User: The target is a bacterial CMP/dCMP-type deaminase domain-containing protein.

Target sequence: MITTQDYTYLERCVELAAIALEEGNEPFGSVLVSEGGDILFEDYNKISSGDPTKHPEFAIAQFASIHLSESERHHATVYTSGEHCPMCASAHGLAGLGRIVYASSSAQLREWRKEWGQKASNLKR

Starting binder: RRYYTREEVAAIIEEEQTRRLREVTDAEFSIEVDPATFRPTVRAPTADIRLIRPVVAHRGNVLVALNIFEVRDKRTGEIRRVPLFFAFRLRQ

In silico complex, binder last:
Amino acid sequence: MITTQDYTYLERCVELAAIALEEGNEPFGSVLVSEGGDILFEDYNKISSGDPTKHPEFAIAQFASIHLSESERHHATVYTSGEHCPMCASAHGLAGLGRIVYASSSAQLREWRKEWGQKASNLKR
Amino acid sequence: RRYYTREEVAAIIEEEQTRRLREVTDAEFSIEVDPATFRPTVRAPTADIRLIRPVVAHRGNVLVALNIFEVRDKRTGEIRRVPLFFAFRLRQ
């Protein structure tokens, strides 16, 4: 169930995705939100740096593992413009992170990459 | 890299939103997307579809948009939320 507050955080993800795209990356943005509603960390896709693992969801898992207790990670929510790839999904699970709210599914993203992926991304294809 | 006019983007969004909503409802509807704002307007005579929160981010010549529709399932009366995410580079 998506609440009014969830939309506020998804809006931030959209803004971050636009930043990523403007810098020549794929349009992915993500935020980590505490149980109390505070944005603890945010990031966007930076694979144009040459590092193909520079995904915001992965950076979130690393940040949470270093800075949050196990309980805080479990009760936090990750908001993201696109569903976690396998690497990011594994990192999310290892970090013991909780709820995920995403704007687009992996199936939807694969379909766009067939039809629009080159249109919205500067990644290798 | 591919760049699009505002009119091309509006048409693509309109087509994709129509296609995606057809997957979840048989109701009659039409969608028009304003190339100035990229905001969809939905006309559904049976009132089974509505846009609950459009989000559009413009930065320089890039556009990222998230549209969330609510669709009422005619068989169960349950409401489904259909998020649709778009990202484009706009032609100057």

Expert: Every structure and binding effect described here is a computer prediction, not a measurement.

User: What does R59K do to the binder?

Expert: It brings a large predicted loss. R59, on strand 3, lies against the target's helical A18 and I19 and forms a salt bridge with E22. Lysine keeps the charge, yet the mutant cannot be placed reliably, suggesting that arginine's reach and broad guanidinium group matter.

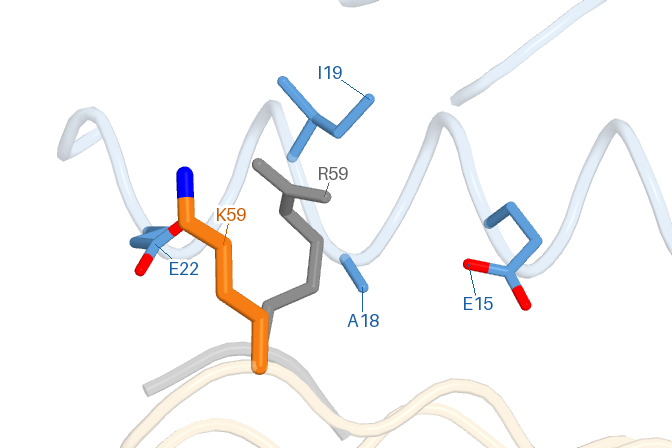
R59K laid onto the parent's pose near target A18, I19 and E22, with the old side chain gray, the new one orange and target residues blue. In every panel, a dashed line is a polar contact in that particular model; only those that persist from model to model count as bonds in the text.

User: And V62W?

Expert: Predicted affinity decreases sharply. V62, on strand 4, rests against target L21 and E22. The mutant has no dependable pose, perhaps because tryptophan is too bulky here.

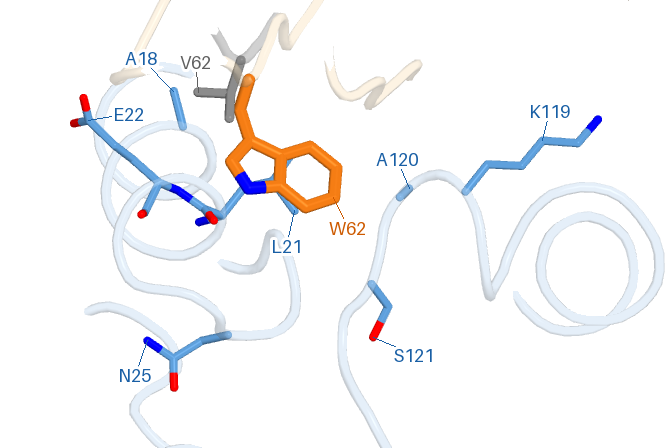
V62W laid onto the parent's pose near target A18, L21 and E22.

User: What about L66S, on the same strand?

Expert: It is predicted to bind far worse. L66 covers a hydrophobic patch formed by target L10, V14 and A103. Small, polar serine would probably leave it uncovered, and no convincing complex emerges.

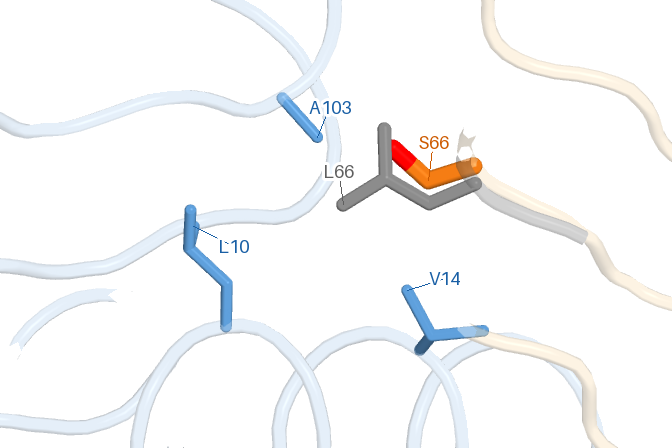
L66S with target L10, V14 and A103.

User: How does I52P fare?

Expert: It gives a large predicted gain and becomes the parent. I52, in a loop, leans on target Y7, which proline only grazes. Binder I68 picks up target I2, while binder F85 and F86 lose contact with target S104 and W112, respectively. These contacts don't explain the gain, though proline may stiffen the loop in a useful shape.

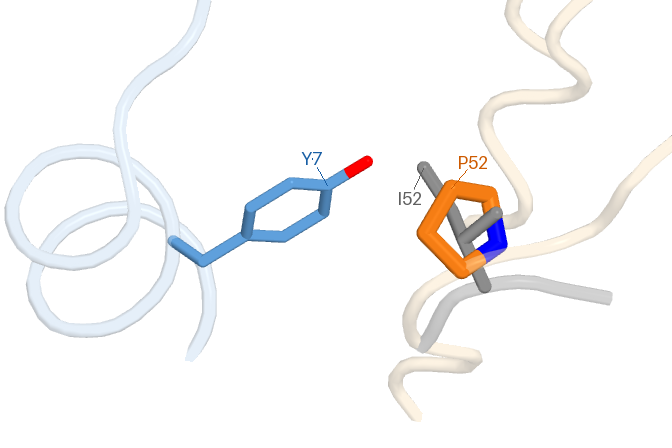
I52P beside target Y7.

User: What happens with R53F next door?

Expert: The mutant is far inferior by the score. R53 touches target Y7 and pairs with E11. Phenylalanine keeps Y7 and adds T4, and the binder's P83 backbone gains a hydrogen bond to target Q108. The salt bridge is gone, however, and apparently these additions cannot replace it.

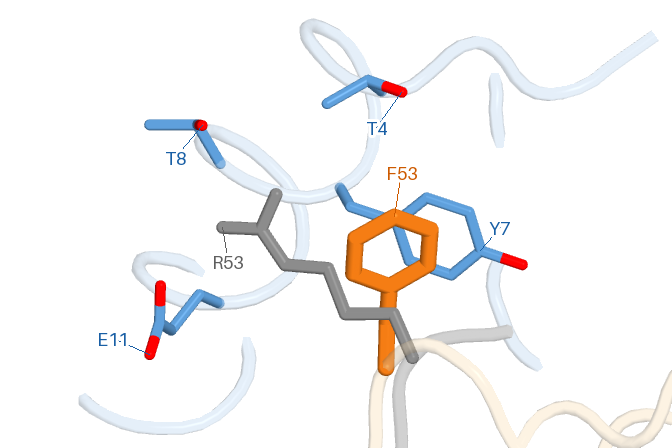
R53F among target T4, Y7 and E11.

User: And R81D together with F85L?

Expert: Predicted affinity increases, and both strand 5 substitutions are carried forward. R81 touches target I2, whereas aspartate contacts M1 and hydrogen-bonds to the I2 backbone. Leucine keeps F85's contact with target S81, reaches W112 and makes a backbone hydrogen bond to Q108. Binder E70 and I79 also meet target M1. This mutant alone cannot apportion the credit.

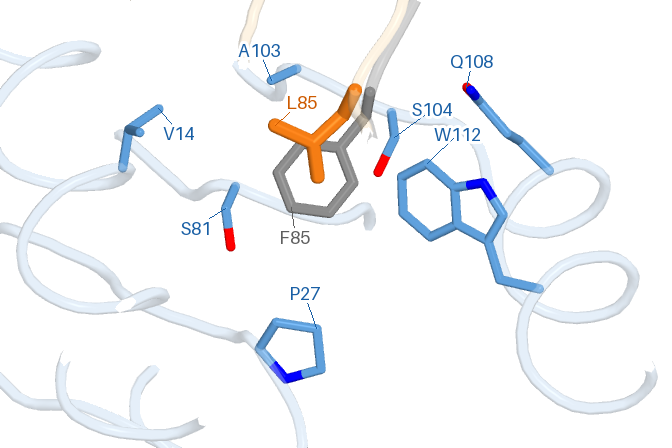
F85L with target S81, Q108 and W112.

User: What does V62P do?

Expert: It is predicted to bind much worse. Proline still touches target L21 and E22, but the binder shifts. Its H58 meets target A18, while its R53 loses the E11 salt bridge, V55 leaves V14 and R59 leaves A18. Proline lacks a backbone NH and probably distorts the strand.

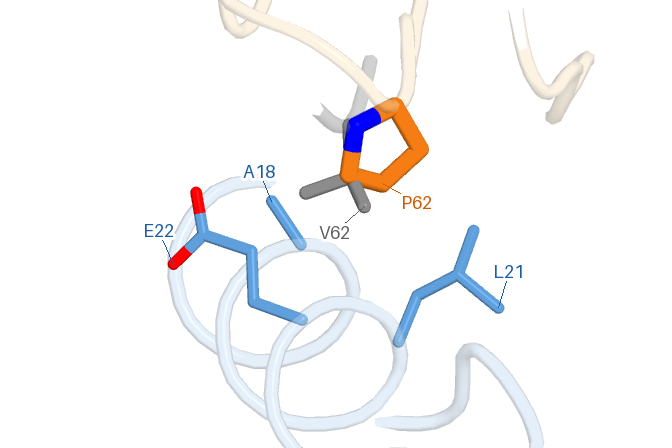
V62P near target A18, L21 and E22.

User: And L66P?

Expert: The predicted loss is large. In this parent, L66 contacts target V14 and A103, while the mutant has no trustworthy pose. Like serine, proline probably leaves the patch underfilled, and it may also disrupt the strand.

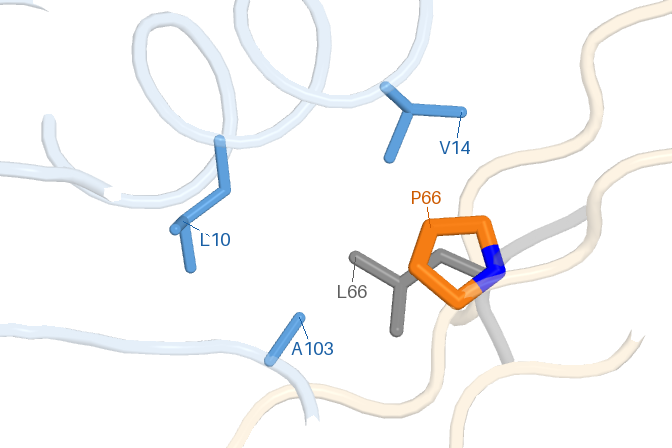
L66P with target L10, V14 and A103.

User: How does V64L compare with the parent?

Expert: It is inferior by the score. V64, on strand 4, nestles against target V14, A17 and A18. Leucine keeps these contacts and adds P27, so contacts alone don't explain the loss. Compact, β-branched valine may better suit both the strand and the space.

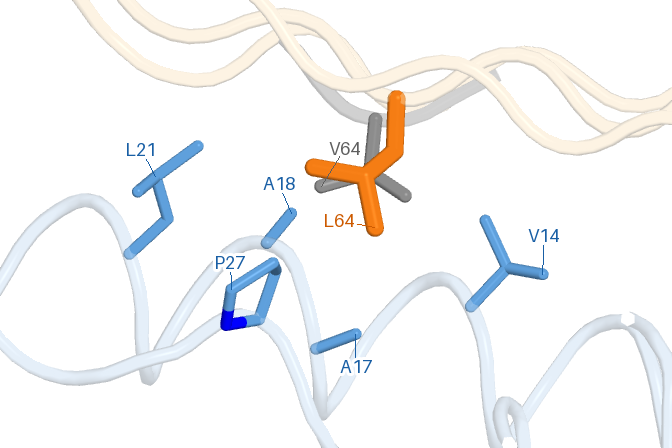
V64L among target V14, A17, A18 and P27.

User: What if D81R restores the original arginine?

Expert: Predicted affinity decreases. Arginine touches target M1 and I2 but lacks aspartate's hydrogen bond to the I2 backbone. The pose moves, binder E70 and I79 lose target M1, and binder L85 loses target W112. With L85 held constant, this suggests R81D contributes to the double mutant's gain.

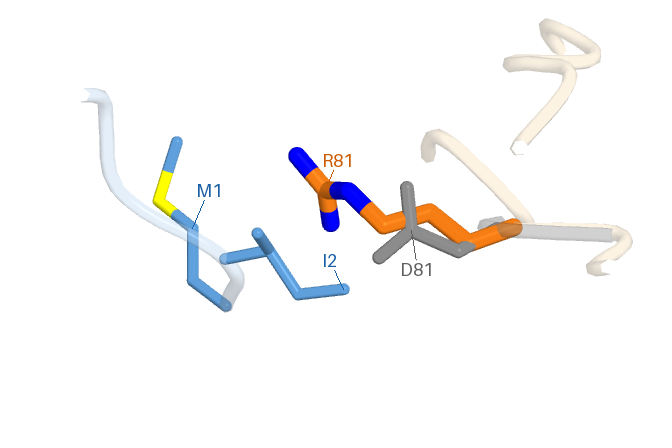
D81R near target M1 and I2, with the parent laid onto the new pose.

User: What about A57I?

Expert: Predicted binding is about the same, so alanine stays. A57, on strand 3, touches target V14, and isoleucine extends to E15 and A18 as well. There seems to be room here, but little reward for filling it.

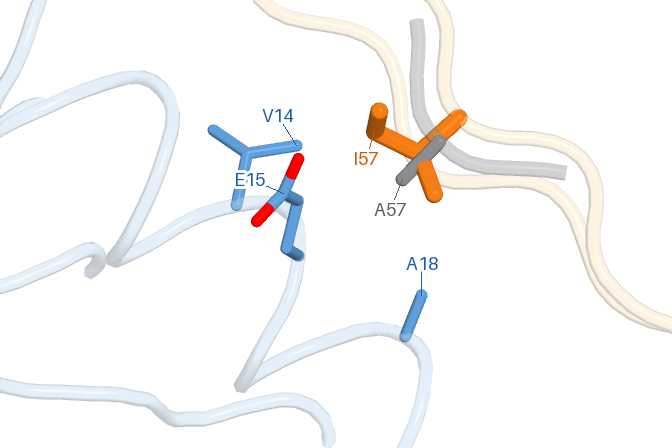
A57I with target V14, E15 and A18.

User: And R89L?

Expert: It is level with the parent by the score and is not kept. Both side chains contact target L21 from strand 5, so the charge appears dispensable. Binder R59 and V62 gain contact with target E22 and A18, respectively, while binder L85 loses target W112.

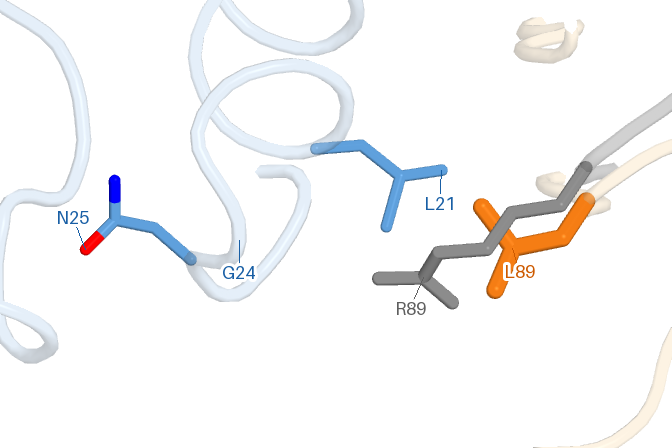
R89L near target L21, G24 and N25.

User: What does F88L do, one position earlier?

Expert: Predicted affinity drops steeply. Either residue only brushes target L21, so direct contact doesn't explain it. The binder shifts: its V62 gains target A18, but its I79 loses M1, D81 loses the I2 hydrogen bond and L85 loses W112. The ring may support the binder's own structure.

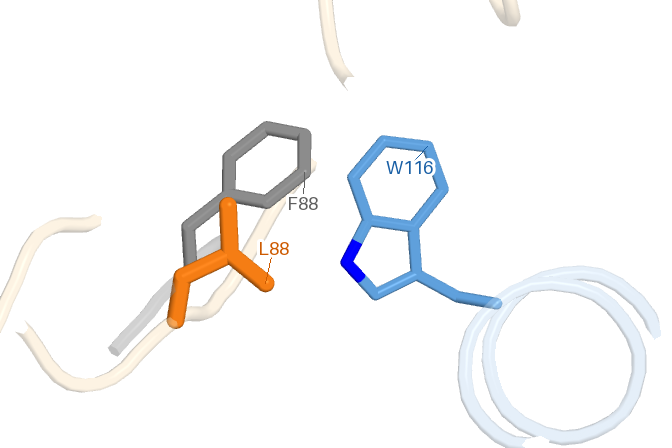
F88L with target W116.

User: How about R59Y?

Expert: This mutant is predicted to bind far worse. Tyrosine touches target A18, I19 and E22 but cannot form arginine's salt bridge. Given the lysine result, the site seems to need arginine's charge and shape together.

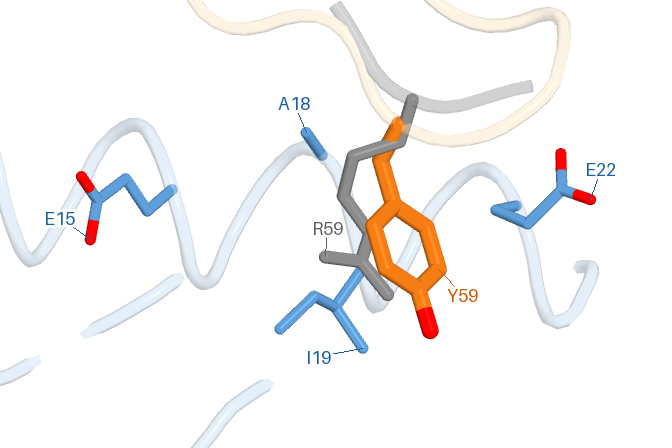
R59Y against target A18, I19 and E22.

User: And I79T?

Expert: Predicted affinity hardly changes, and isoleucine stays. I79, on strand 5, rests on target M1, which the smaller threonine scarcely reaches. That contact probably contributes little.

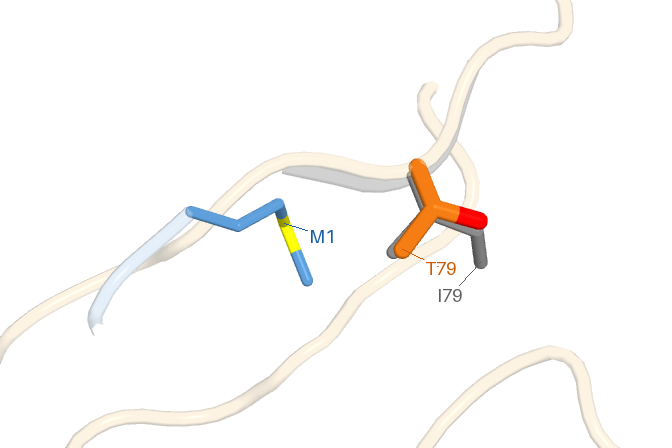
I79T beside target M1.

User: What happens with D81L?

Expert: It is comparable by the score, so aspartate remains. Leucine trades the target M1 contact and the hydrogen bond to I2 for nonpolar contact with I2, and binder E70 also loses target M1. The hydrogen bond thus seems replaceable, and arginine's poorer showing may reflect its length or positive charge.

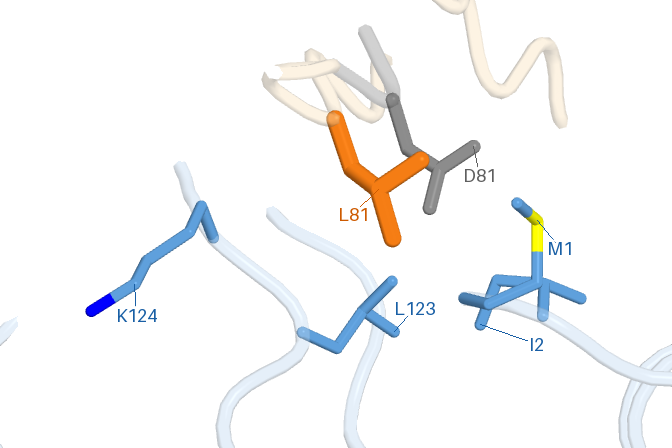
D81L near target M1 and I2.

User: What about F86W?

Expert: There is no clear predicted gain or loss, and it is not adopted. F86, on strand 5, skims target W112, while tryptophan makes fuller contact. Binder E16 also ends up near target E115, and their like charges may offset any benefit.

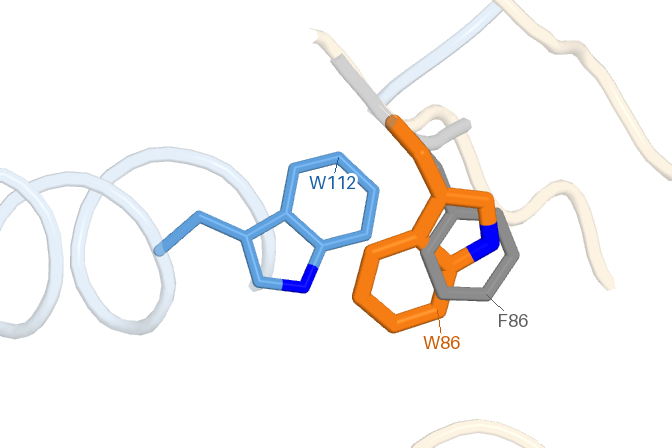
F86W beside target W112.

User: And P83L?

Expert: It gives a predicted gain and is kept. P83, on strand 5, lightly touches target A103 and Q108. Leucine contacts I2 and A103 and forms a backbone-to-backbone hydrogen bond with S104. Replacing proline frees a backbone NH, which may help the strand pair with the target's.

The pose shifts too. Binder E16 meets target A107 and hydrogen-bonds to the A107 and Q108 backbones, while binder L66, L85 and R89 lose target A103, W112 and L21, respectively.

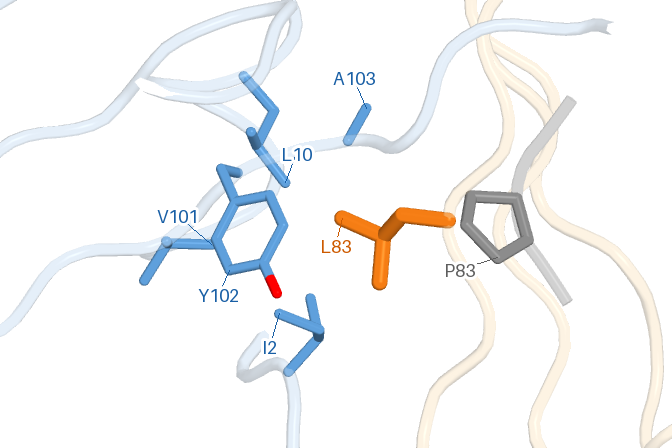
P83L among target I2, L10 and A103.

User: Which design is best overall?

Expert: The one combining I52P, R81D, P83L and F85L. It is predicted to bind far better than the start, with a confidently modelled interface.

Its sequence is: RRYYTREEVAAIIEEEQTRRLREVTDAEFSIEVDPATFRPTVRAPTADIRLPRPVVAHRGNVLVALNIFEVRDKRTGEIRDVLLLFAFRLRQ

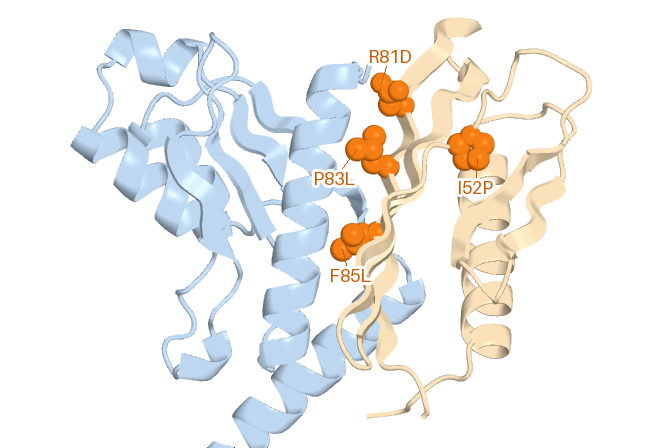
The final complex, with the target pale blue, the binder pale orange and side chains that differ from the start as orange spheres.

User: What does this target want from a binder?

Expert: The predictions favor a sheet laid across the target helix running from Y7 to E22. Binder R53 and R59 pair with target E11 and E22 at either end. Between them, V64 and L66 cover target L10, V14, A17 and A18, with V62 against L21 and E22. These positions prefer aliphatic side chains of closely matched size.

Binder strand 5 supplies a second anchor. In the final model, L83 and L85 bond backbone to backbone with target S104, and L85 also with S106, while their side chains reach hydrophobic neighbors. The predictions also favor binder P52, F88, and aspartate or leucine at 81. Binder positions 57, 79, 86 and 89 tolerate the substitutions tried.

They argue against replacing R53 or R59, enlarging V62 or V64, shrinking L66 or F88, arginine at 81, and proline at strand positions 62, 66 or 83. Extra contacts alone do not reliably raise predicted affinity.